Client: The target is a probable TetR family transcriptional regulator from Flavobacteriaceae. The site is mostly helical, with hydrophobic side chains among glutamates and lysines.

Target sequence: MRPQKVEDLQVLKGFISVFRAKGYEGASLNELAAASGLKKASLYHRFPGGKKEMALAVLNYIEEWIEKNIYGVLVDSTKPEKERIEMVVKNINDLYSGGVESCMFRSLSLDLGIALFGKEIKRGTELWIKGFLIFGMEIGMPKDSAAELASQSYIDIQGSLVLSKSIGTTVPFLKALKKIEKAYS

Starting minibinder, 70 residues: MSVEPVPLSPESQRALDAAFEEIRRAGTPEARRRLARERSRQQAGLLDIRQRGQFLEALLDLPSALDAAD

The two are predicted to dock like this:
Amino acid sequence: MRPQKVEDLQVLKGFISVFRAKGYEGASLNELAAASGLKKASLYHRFPGGKKEMALAVLNYIEEWIEKNIYGVLVDSTKPEKERIEMVVKNINDLYSGGVESCMFRSLSLDLGIALFGKEIKRGTELWIKGFLIFGMEIGMPKDSAAELASQSYIDIQGSLVLSKSIGTTVPFLKALKKIEKAYS
Amino acid sequence: MSVEPVPLSPESQRALDAAFEEIRRAGTPEARRRLARERSRQQAGLLDIRQRGQFLEALLDLPSALDAAD
Repeated sequence: MRPQKVEDLQVLKGFISVFRAKGYEGASLNELAAASGLKKASLYHRFPGGKKEMALAVLNYIEEWIEKNIYGVLVDSTKPEKERIEMVVKNINDLYSGGVESCMFRSLSLDLGIALFGKEIKRGTELWIKGFLIFGMEIGMPKDSAAELASQSYIDIQGSLVLSKSIGTTVPFLKALKKIEKAYS
Repeated sequence: MSVEPVPLSPESQRALDAAFEEIRRAGTPEARRRLARERSRQQAGLLDIRQRGQFLEALLDLPSALDAAD
């Protein structure tokens, strides 16, 4: 896994804010430059493949984050199971800022995004769900039940983010996280 | 749901095979899970994150035919 540079992280966070607000199609190069803190010429130099390359860099960063902070935590046999599920729930809460931020995979799948980024989105999503599947089996669930719960937990997170935005409160998201923590305890 | 596998070193593959044999002999599902955790913990320093998950998953997902052989 290639480590993210500090300056690259600042740039990627800028891209994330634009893509989250505008989607892939709606994001402009001017907005991406401004949000990243780069002059437009520097942006083209660093990302000669343009907006598509910037979105792929974001998606690679998110997959690396999932690997470290979701999958890696859940499969870390050196830590007690209770500590692992608590840390993962905390990491998910932090990823979505307590439920106020939307999912980047959903933002980048709109319109042409699924045709362009379907492999990357699938790969990150499956890695996330696999971590929960392995953890569920470790704590004693049969494989089919563990797979069902892993998929349902992901559905509940995404649906609760949508609901929280629609009704103007993070309560659905926070309840979804508590339900997940309890189900894996 | 499928995550692309990462190859194990010959040393880690031998450790996996040996752990399979230990777990196959364990008398209860709880003992098998305990062994899976212990052997995965022992290998963790030799494995990257993806390999750690693969190692643990392989030990937890032993075929039920091994259990039914009792």

Consultant: All structures and outcomes here are computed, not measured, with each effect inferred by comparing predicted interfaces. Each design is judged against the parent sequence, meaning the best so far.

Client: The first design is Gly53Asn + Glu57Asp, in the binder's third helix. Gly53 grazes target Tyr71, Val75 and Ile134, while Glu57 rests on Ile134 and forms a salt bridge with Lys130. What happens?

Consultant: By the model, it is far less likely to bind. No reliable pose emerges. Asparagine may crowd the space glycine leaves, though neither substitution is isolated.

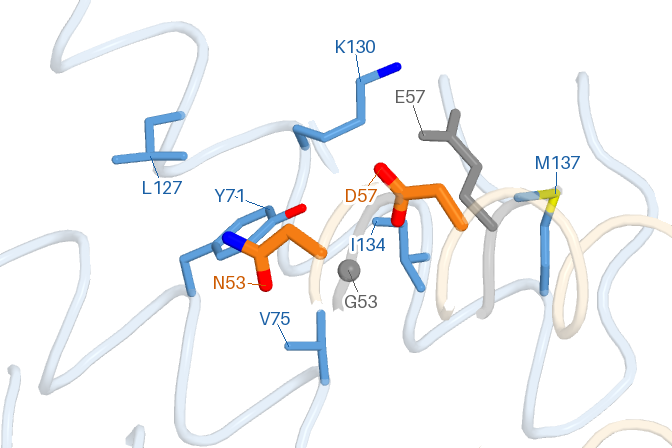
Gly53Asn + Glu57Asp is overlaid on the parent's pose near target Tyr71, Lys130 and Ile134, with old side chains gray, new ones orange and target residues blue. Throughout, dashed lines are the polar contacts of just the one model drawn; the text counts only contacts that most of the models share.

Client: What about Ser2Phe + Asp48Thr, both in loops? Ser2 brushes target Glu126, and Asp48 has no lasting contact.

Consultant: This design is predicted to be more likely to bind and becomes the parent sequence. Phe2 still only brushes Glu126 and Thr48 finds no partner, so the contacts don't explain the gain.

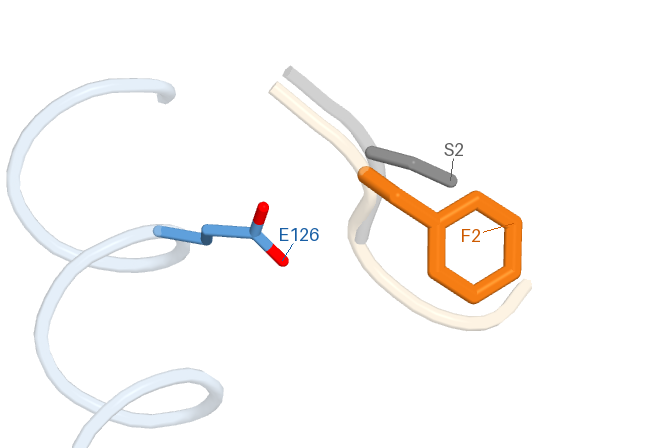
Ser2Phe is shown beside target Glu126.

Client: Next is Val3Glu + Ile49Tyr. Val3, in the N-terminal loop, lies against target Leu127 and Lys130; Ile49, in the third helix, against Glu67 and Tyr71.

Consultant: Binding becomes far less likely in the model. Glu3 disengages, and binder Met1 loses its packing on Glu126 and Ile129 and its backbone hydrogen bond to Lys130. Tyr49 trades target Tyr71 for Lys68 and Gly72. Both positions may need compact hydrophobic side chains.

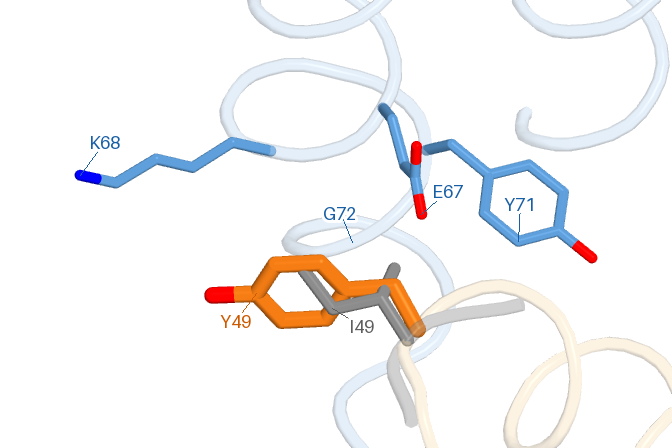
Ile49Tyr is shown with target Glu67, Lys68, Tyr71 and Gly72.

Client: And Arg37His + Asp61Tyr? Arg37, in the second helix, pairs with target Glu81 and hydrogen-bonds to the Glu138 backbone. Loop residue Asp61 pairs with target Lys143.

Consultant: The model finds it less likely to bind. His37 touches Ser77 and hydrogen-bonds to Glu138, and Tyr61 leans on Lys143. Both salt bridges are gone, which probably contributes.

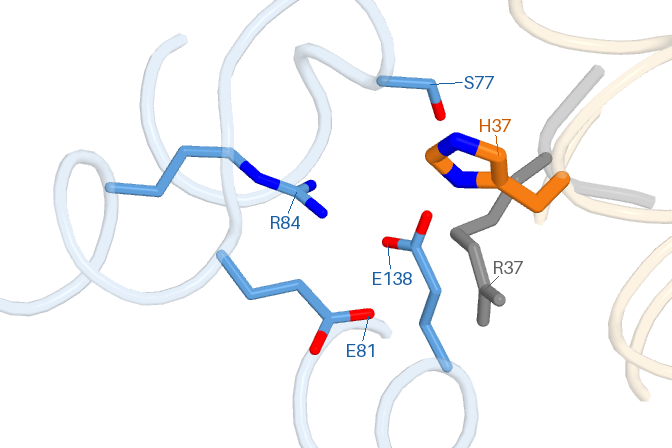
Arg37His is shown with target Ser77, Glu81 and Glu138.

Client: How does Arg33Ala + Arg50Lys fare? Arg33, in the second helix, covers target Glu138 and Gly140. Arg50, in the third, forms salt bridges with Glu63 and Glu67 and touches Leu127.

Consultant: Its predicted chance of binding falls sharply. Ala33 hardly reaches Glu138, and Lys50 keeps the Glu63 bridge but loses the one to Glu67. Arginine's broad charged group may span these glutamates better, although the lost packing at 33 could also matter.

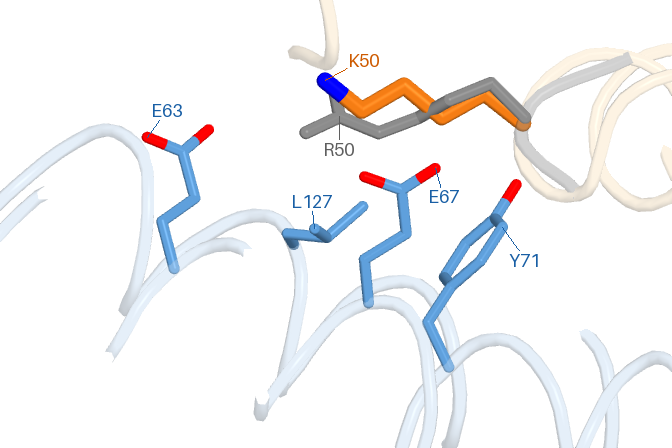
Arg50Lys is shown with target Glu63, Glu67 and Leu127.

Client: Arg50Phe + Leu56Ala changes that arginine again, along with a third-helix leucine that sits on target Val75 and Ile134.

Consultant: That design is far less likely to bind, by the model, and cannot be placed reliably. Removing a charge that suits the glutamates while shrinking a hydrophobic anchor is a plausible cause.

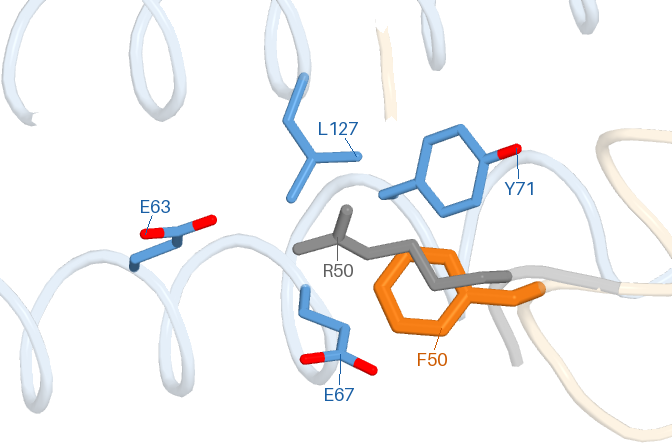
Arg50Phe is shown with target Glu63, Glu67 and Tyr71.

Client: What of Arg50Lys + Leu60Tyr? Arg50 bridges those glutamates, and Leu60, on the same helix, meets target Met137 and Glu138.

Consultant: Modelled binding is much less likely, with no trustworthy pose. Lysine may again bridge less well, and tyrosine may be too bulky for leucine's place.

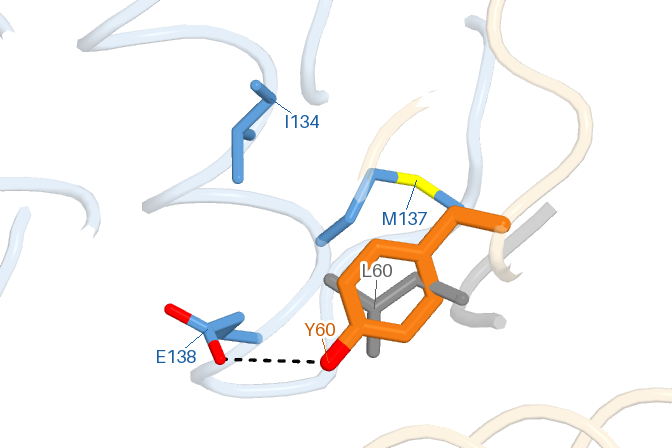
Leu60Tyr is shown with target Ile134, Met137 and Glu138.

Client: Then comes Arg41Asp + Leu56Met. Arg41, in the second helix, touches target Thr78, and Leu56 sits on Val75 and Ile134.

Consultant: The prediction makes it less likely to bind. Asp41 adds a hydrogen bond to Ser77, and binder Arg52 pairs with target Asp76, but Met56 leaves Val75 for Glu138 and binder Met1 stops packing against Lys130. The new polar contacts seem not to repay the lost packing.

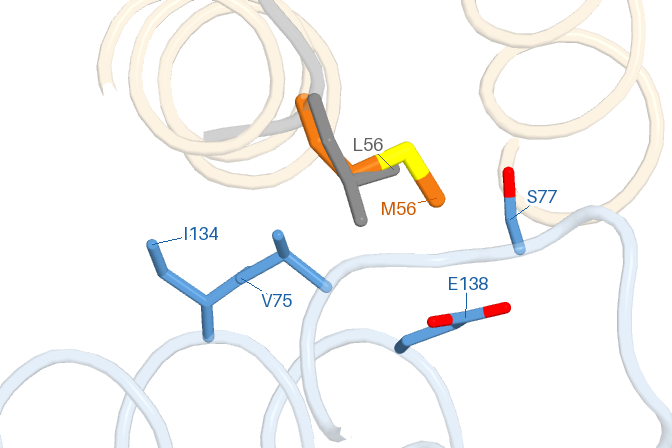
Leu56Met is shown with target Val75, Ile134 and Glu138.

Client: And Phe2Lys + Phe20Met? Phe2 skims target Glu126, while Phe20, in the first helix, has no regular target partner.

Consultant: It is about as likely to bind as the parent sequence, by the model, and is not kept. Contacts are unchanged, suggesting that neither aromatic ring is essential.

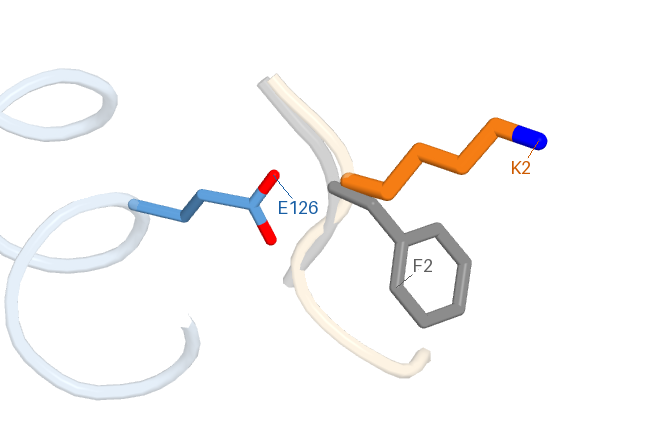
Phe2Lys is shown beside target Glu126.

Client: What about Ile49Lys + Ser64Phe? Ile49 lies against target Glu67 and Tyr71, and loop residue Ser64 just reaches Lys143.

Consultant: Here the model makes binding far less likely. Phe64 holds no contact, and Lys49 exchanges Tyr71 for Lys68 and Gly72, as tyrosine does. That repetition suggests isoleucine's fit against Tyr71 matters.

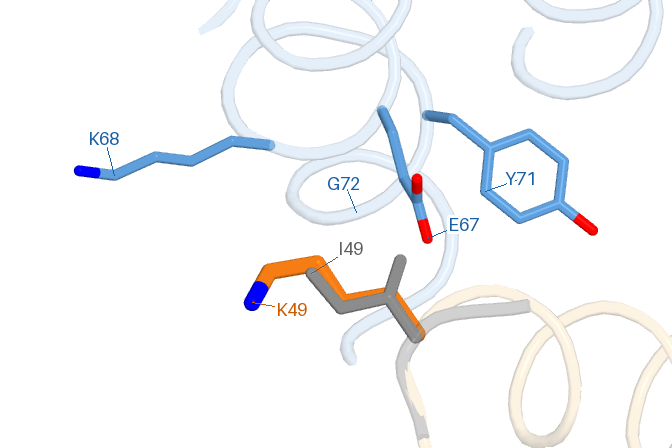
Ile49Lys is shown with target Glu67, Lys68, Tyr71 and Gly72.

Client: Next is Met1Val + Phe20Lys. Met1 contacts target Glu126, Ile129 and Lys130, with a backbone hydrogen bond to Lys130. Phe20 is outside the interface.

Consultant: The model rates it more likely to bind, so both substitutions join the parent sequence. Val1 keeps methionine's contacts, Lys20 makes no lasting ones, and binder Phe2 gains a backbone hydrogen bond to Glu126. Branched valine may steady an extended N-terminus, but either substitution could be responsible.

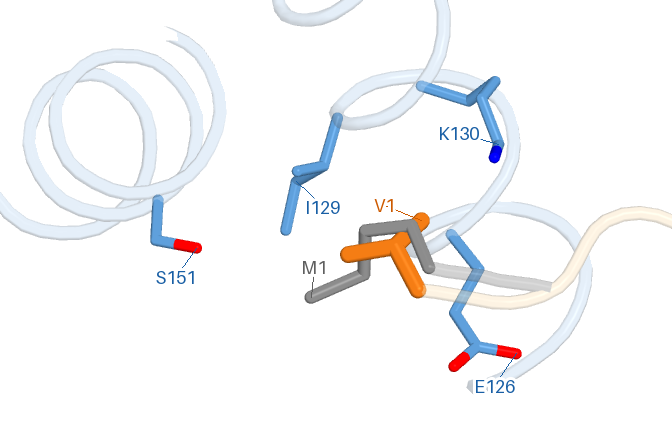
Met1Val is shown with target Glu126, Ile129 and Lys130.

Client: How about Val3Lys + Arg37Phe? Val3 rests on target Leu127 and Lys130, and Arg37 engages Glu81 and Glu138.

Consultant: Predicted binding is far less likely. The pose shifts, with Lys3 hydrogen-bonding to target Asn60 but sitting near the like-charged Arg123. Phe37 lies on Ile134, Met137 and Glu138 without a salt bridge, and the N-terminal backbone hydrogen bonds disappear. Charge of either sign seems unsuitable at position 3.

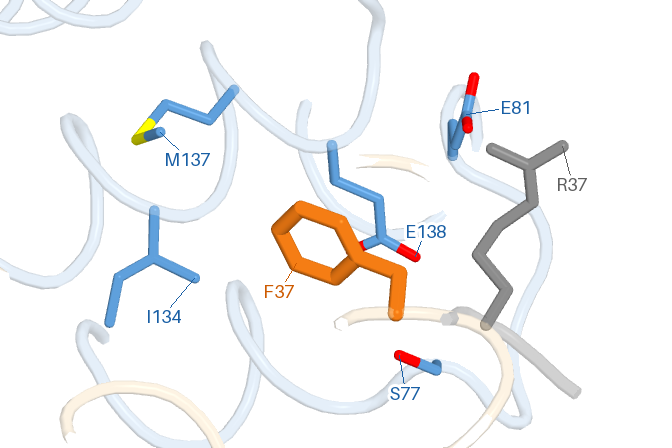
Arg37Phe is shown with target Glu81, Ile134, Met137 and Glu138.

Client: And Phe2Asn + Arg33Ile? Phe2 has its backbone bond to target Glu126, and Arg33 covers Glu138 and Gly140.

Consultant: This one is much less likely to bind, according to the model. The binder moves, Asn2 lets go, Val1 loses Ile129 and Lys130, and Ile33 retains only Glu138. Alanine also misses Gly140, so arginine's reach may count, though neither change at 33 comes alone.

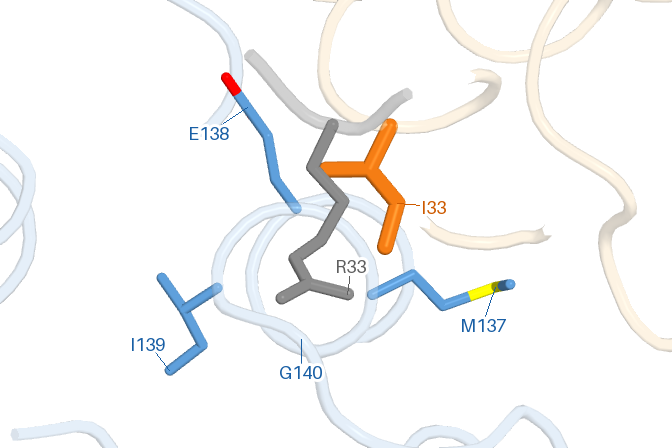
Arg33Ile is shown with target Met137, Glu138 and Gly140.

Client: Glu57Asp + Asp61Asn alters the binder's salt-bridge partners for target Lys130 and Lys143. What follows?

Consultant: The computed likelihood of binding is about the same, and the parent sequence stays. Asp57 still pairs with Lys130 and touches Ile134. Asn61 hydrogen-bonds to Lys143 and meets Met137, though binder Val1 loses its backbone bond. Aspartate appears tolerable at 57, which points toward Gly53Asn as the first design's problem.

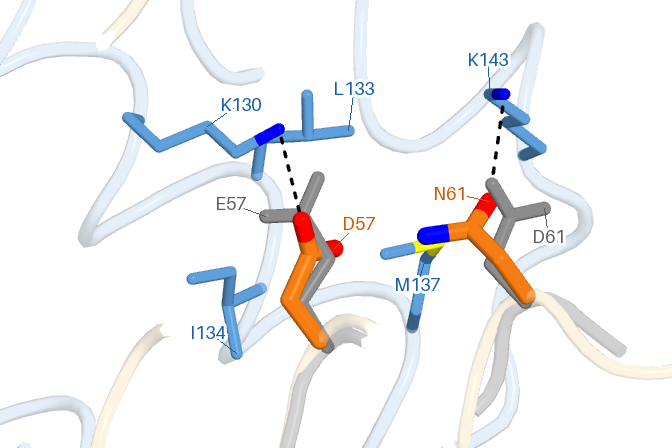
Glu57Asp + Asp61Asn is shown with target Lys130, Ile134, Met137 and Lys143.

Client: What about Glu57Tyr + Leu60Asp? Glu57 meets target Lys130 and Ile134, and Leu60 meets Met137 and Glu138.

Consultant: By the model, binding is far less likely, and the pose is uncertain. Tyrosine cannot form the salt bridge, and aspartate would replace hydrophobic packing with a negative charge near Glu138. Either could hurt.

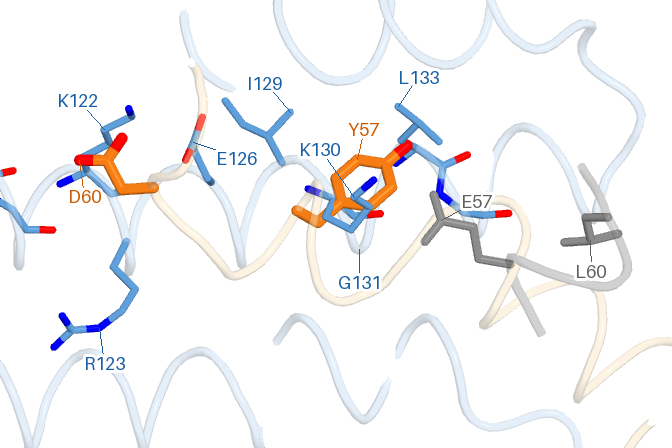
Glu57Tyr + Leu60Asp is overlaid on the parent's pose, with target residues including Arg123, Glu126, Lys130 and Ile134.

Client: And Gln13Glu + Asp61Asn? Gln13, in the first helix, has no stable target contact; Asp61 pairs with Lys143.

Consultant: The model sees it as about equally likely to bind, so it is not carried forward. Glu13 stays unengaged, and Asn61 touches only Met137. The Lys143 salt bridge looks dispensable.

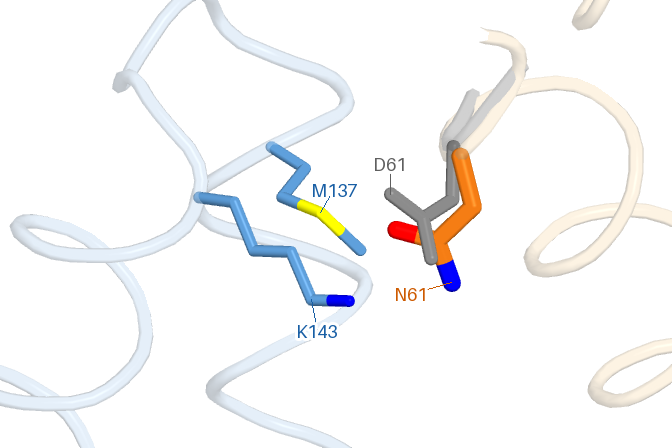
Asp61Asn is shown with target Met137 and Lys143.

Client: What of Asp17Glu + Ser64Gln, in the first helix and the C-terminal loop? Neither residue consistently touches the target in this parent sequence.

Consultant: Its predicted chance of binding is essentially unchanged, and the parent sequence stands. Neither new side chain engages the target, which probably explains it.

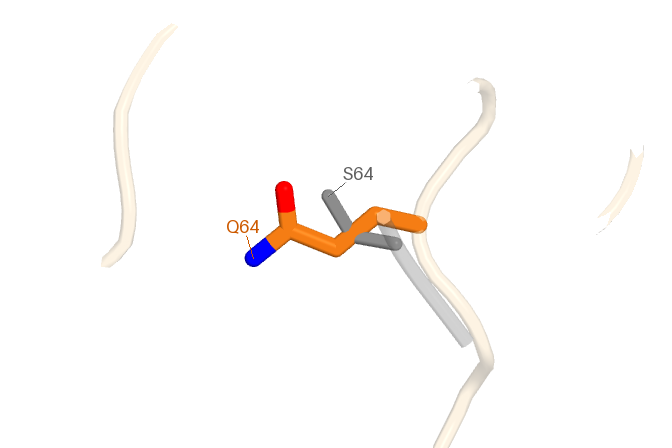
Ser64Gln is shown with no target residue close enough to draw.

Client: Which design is best overall?

Consultant: The one carrying Met1Val + Ser2Phe + Phe20Lys + Asp48Thr. By the model it is far more likely to bind than the start, and its interface is predicted with confidence.

Final sequence: VFVEPVPLSPESQRALDAAKEEIRRAGTPEARRRLARERSRQQAGLLTIRQRGQFLEALLDLPSALDAAD

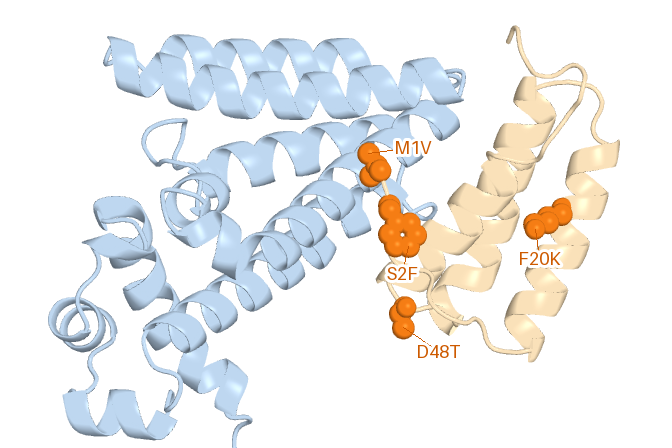
The final complex shows the target in pale blue, the binder in pale orange and side chains that differ from the start as orange spheres.

Client: So what does this target want from a binder?

Consultant: Substitutions come in pairs, so individual preferences are inferences. On the binder's third helix, the predictions favor aliphatic side chains: Ile49 against target Tyr71, Leu56 against Val75 and Ile134, and Leu60 against Met137. Around them they favor complementary charges, with Arg50 facing Glu63 and Glu67, Arg37 facing Glu81, and an acid at 57 facing Lys130. They also favor keeping the long Arg33 over Glu138 and Gly140 and, less clearly, Arg41 by Thr78.

At the N-terminus, they favor valines at 1 and 3, with backbone hydrogen bonds from positions 1 and 2 to target Lys130 and Glu126. Binder positions 13, 17, 20 and 61 appear more tolerant. The changes to avoid are charge at 3, 49 or 60, added bulk at 49, 53 or 60, and loss of the interface arginines.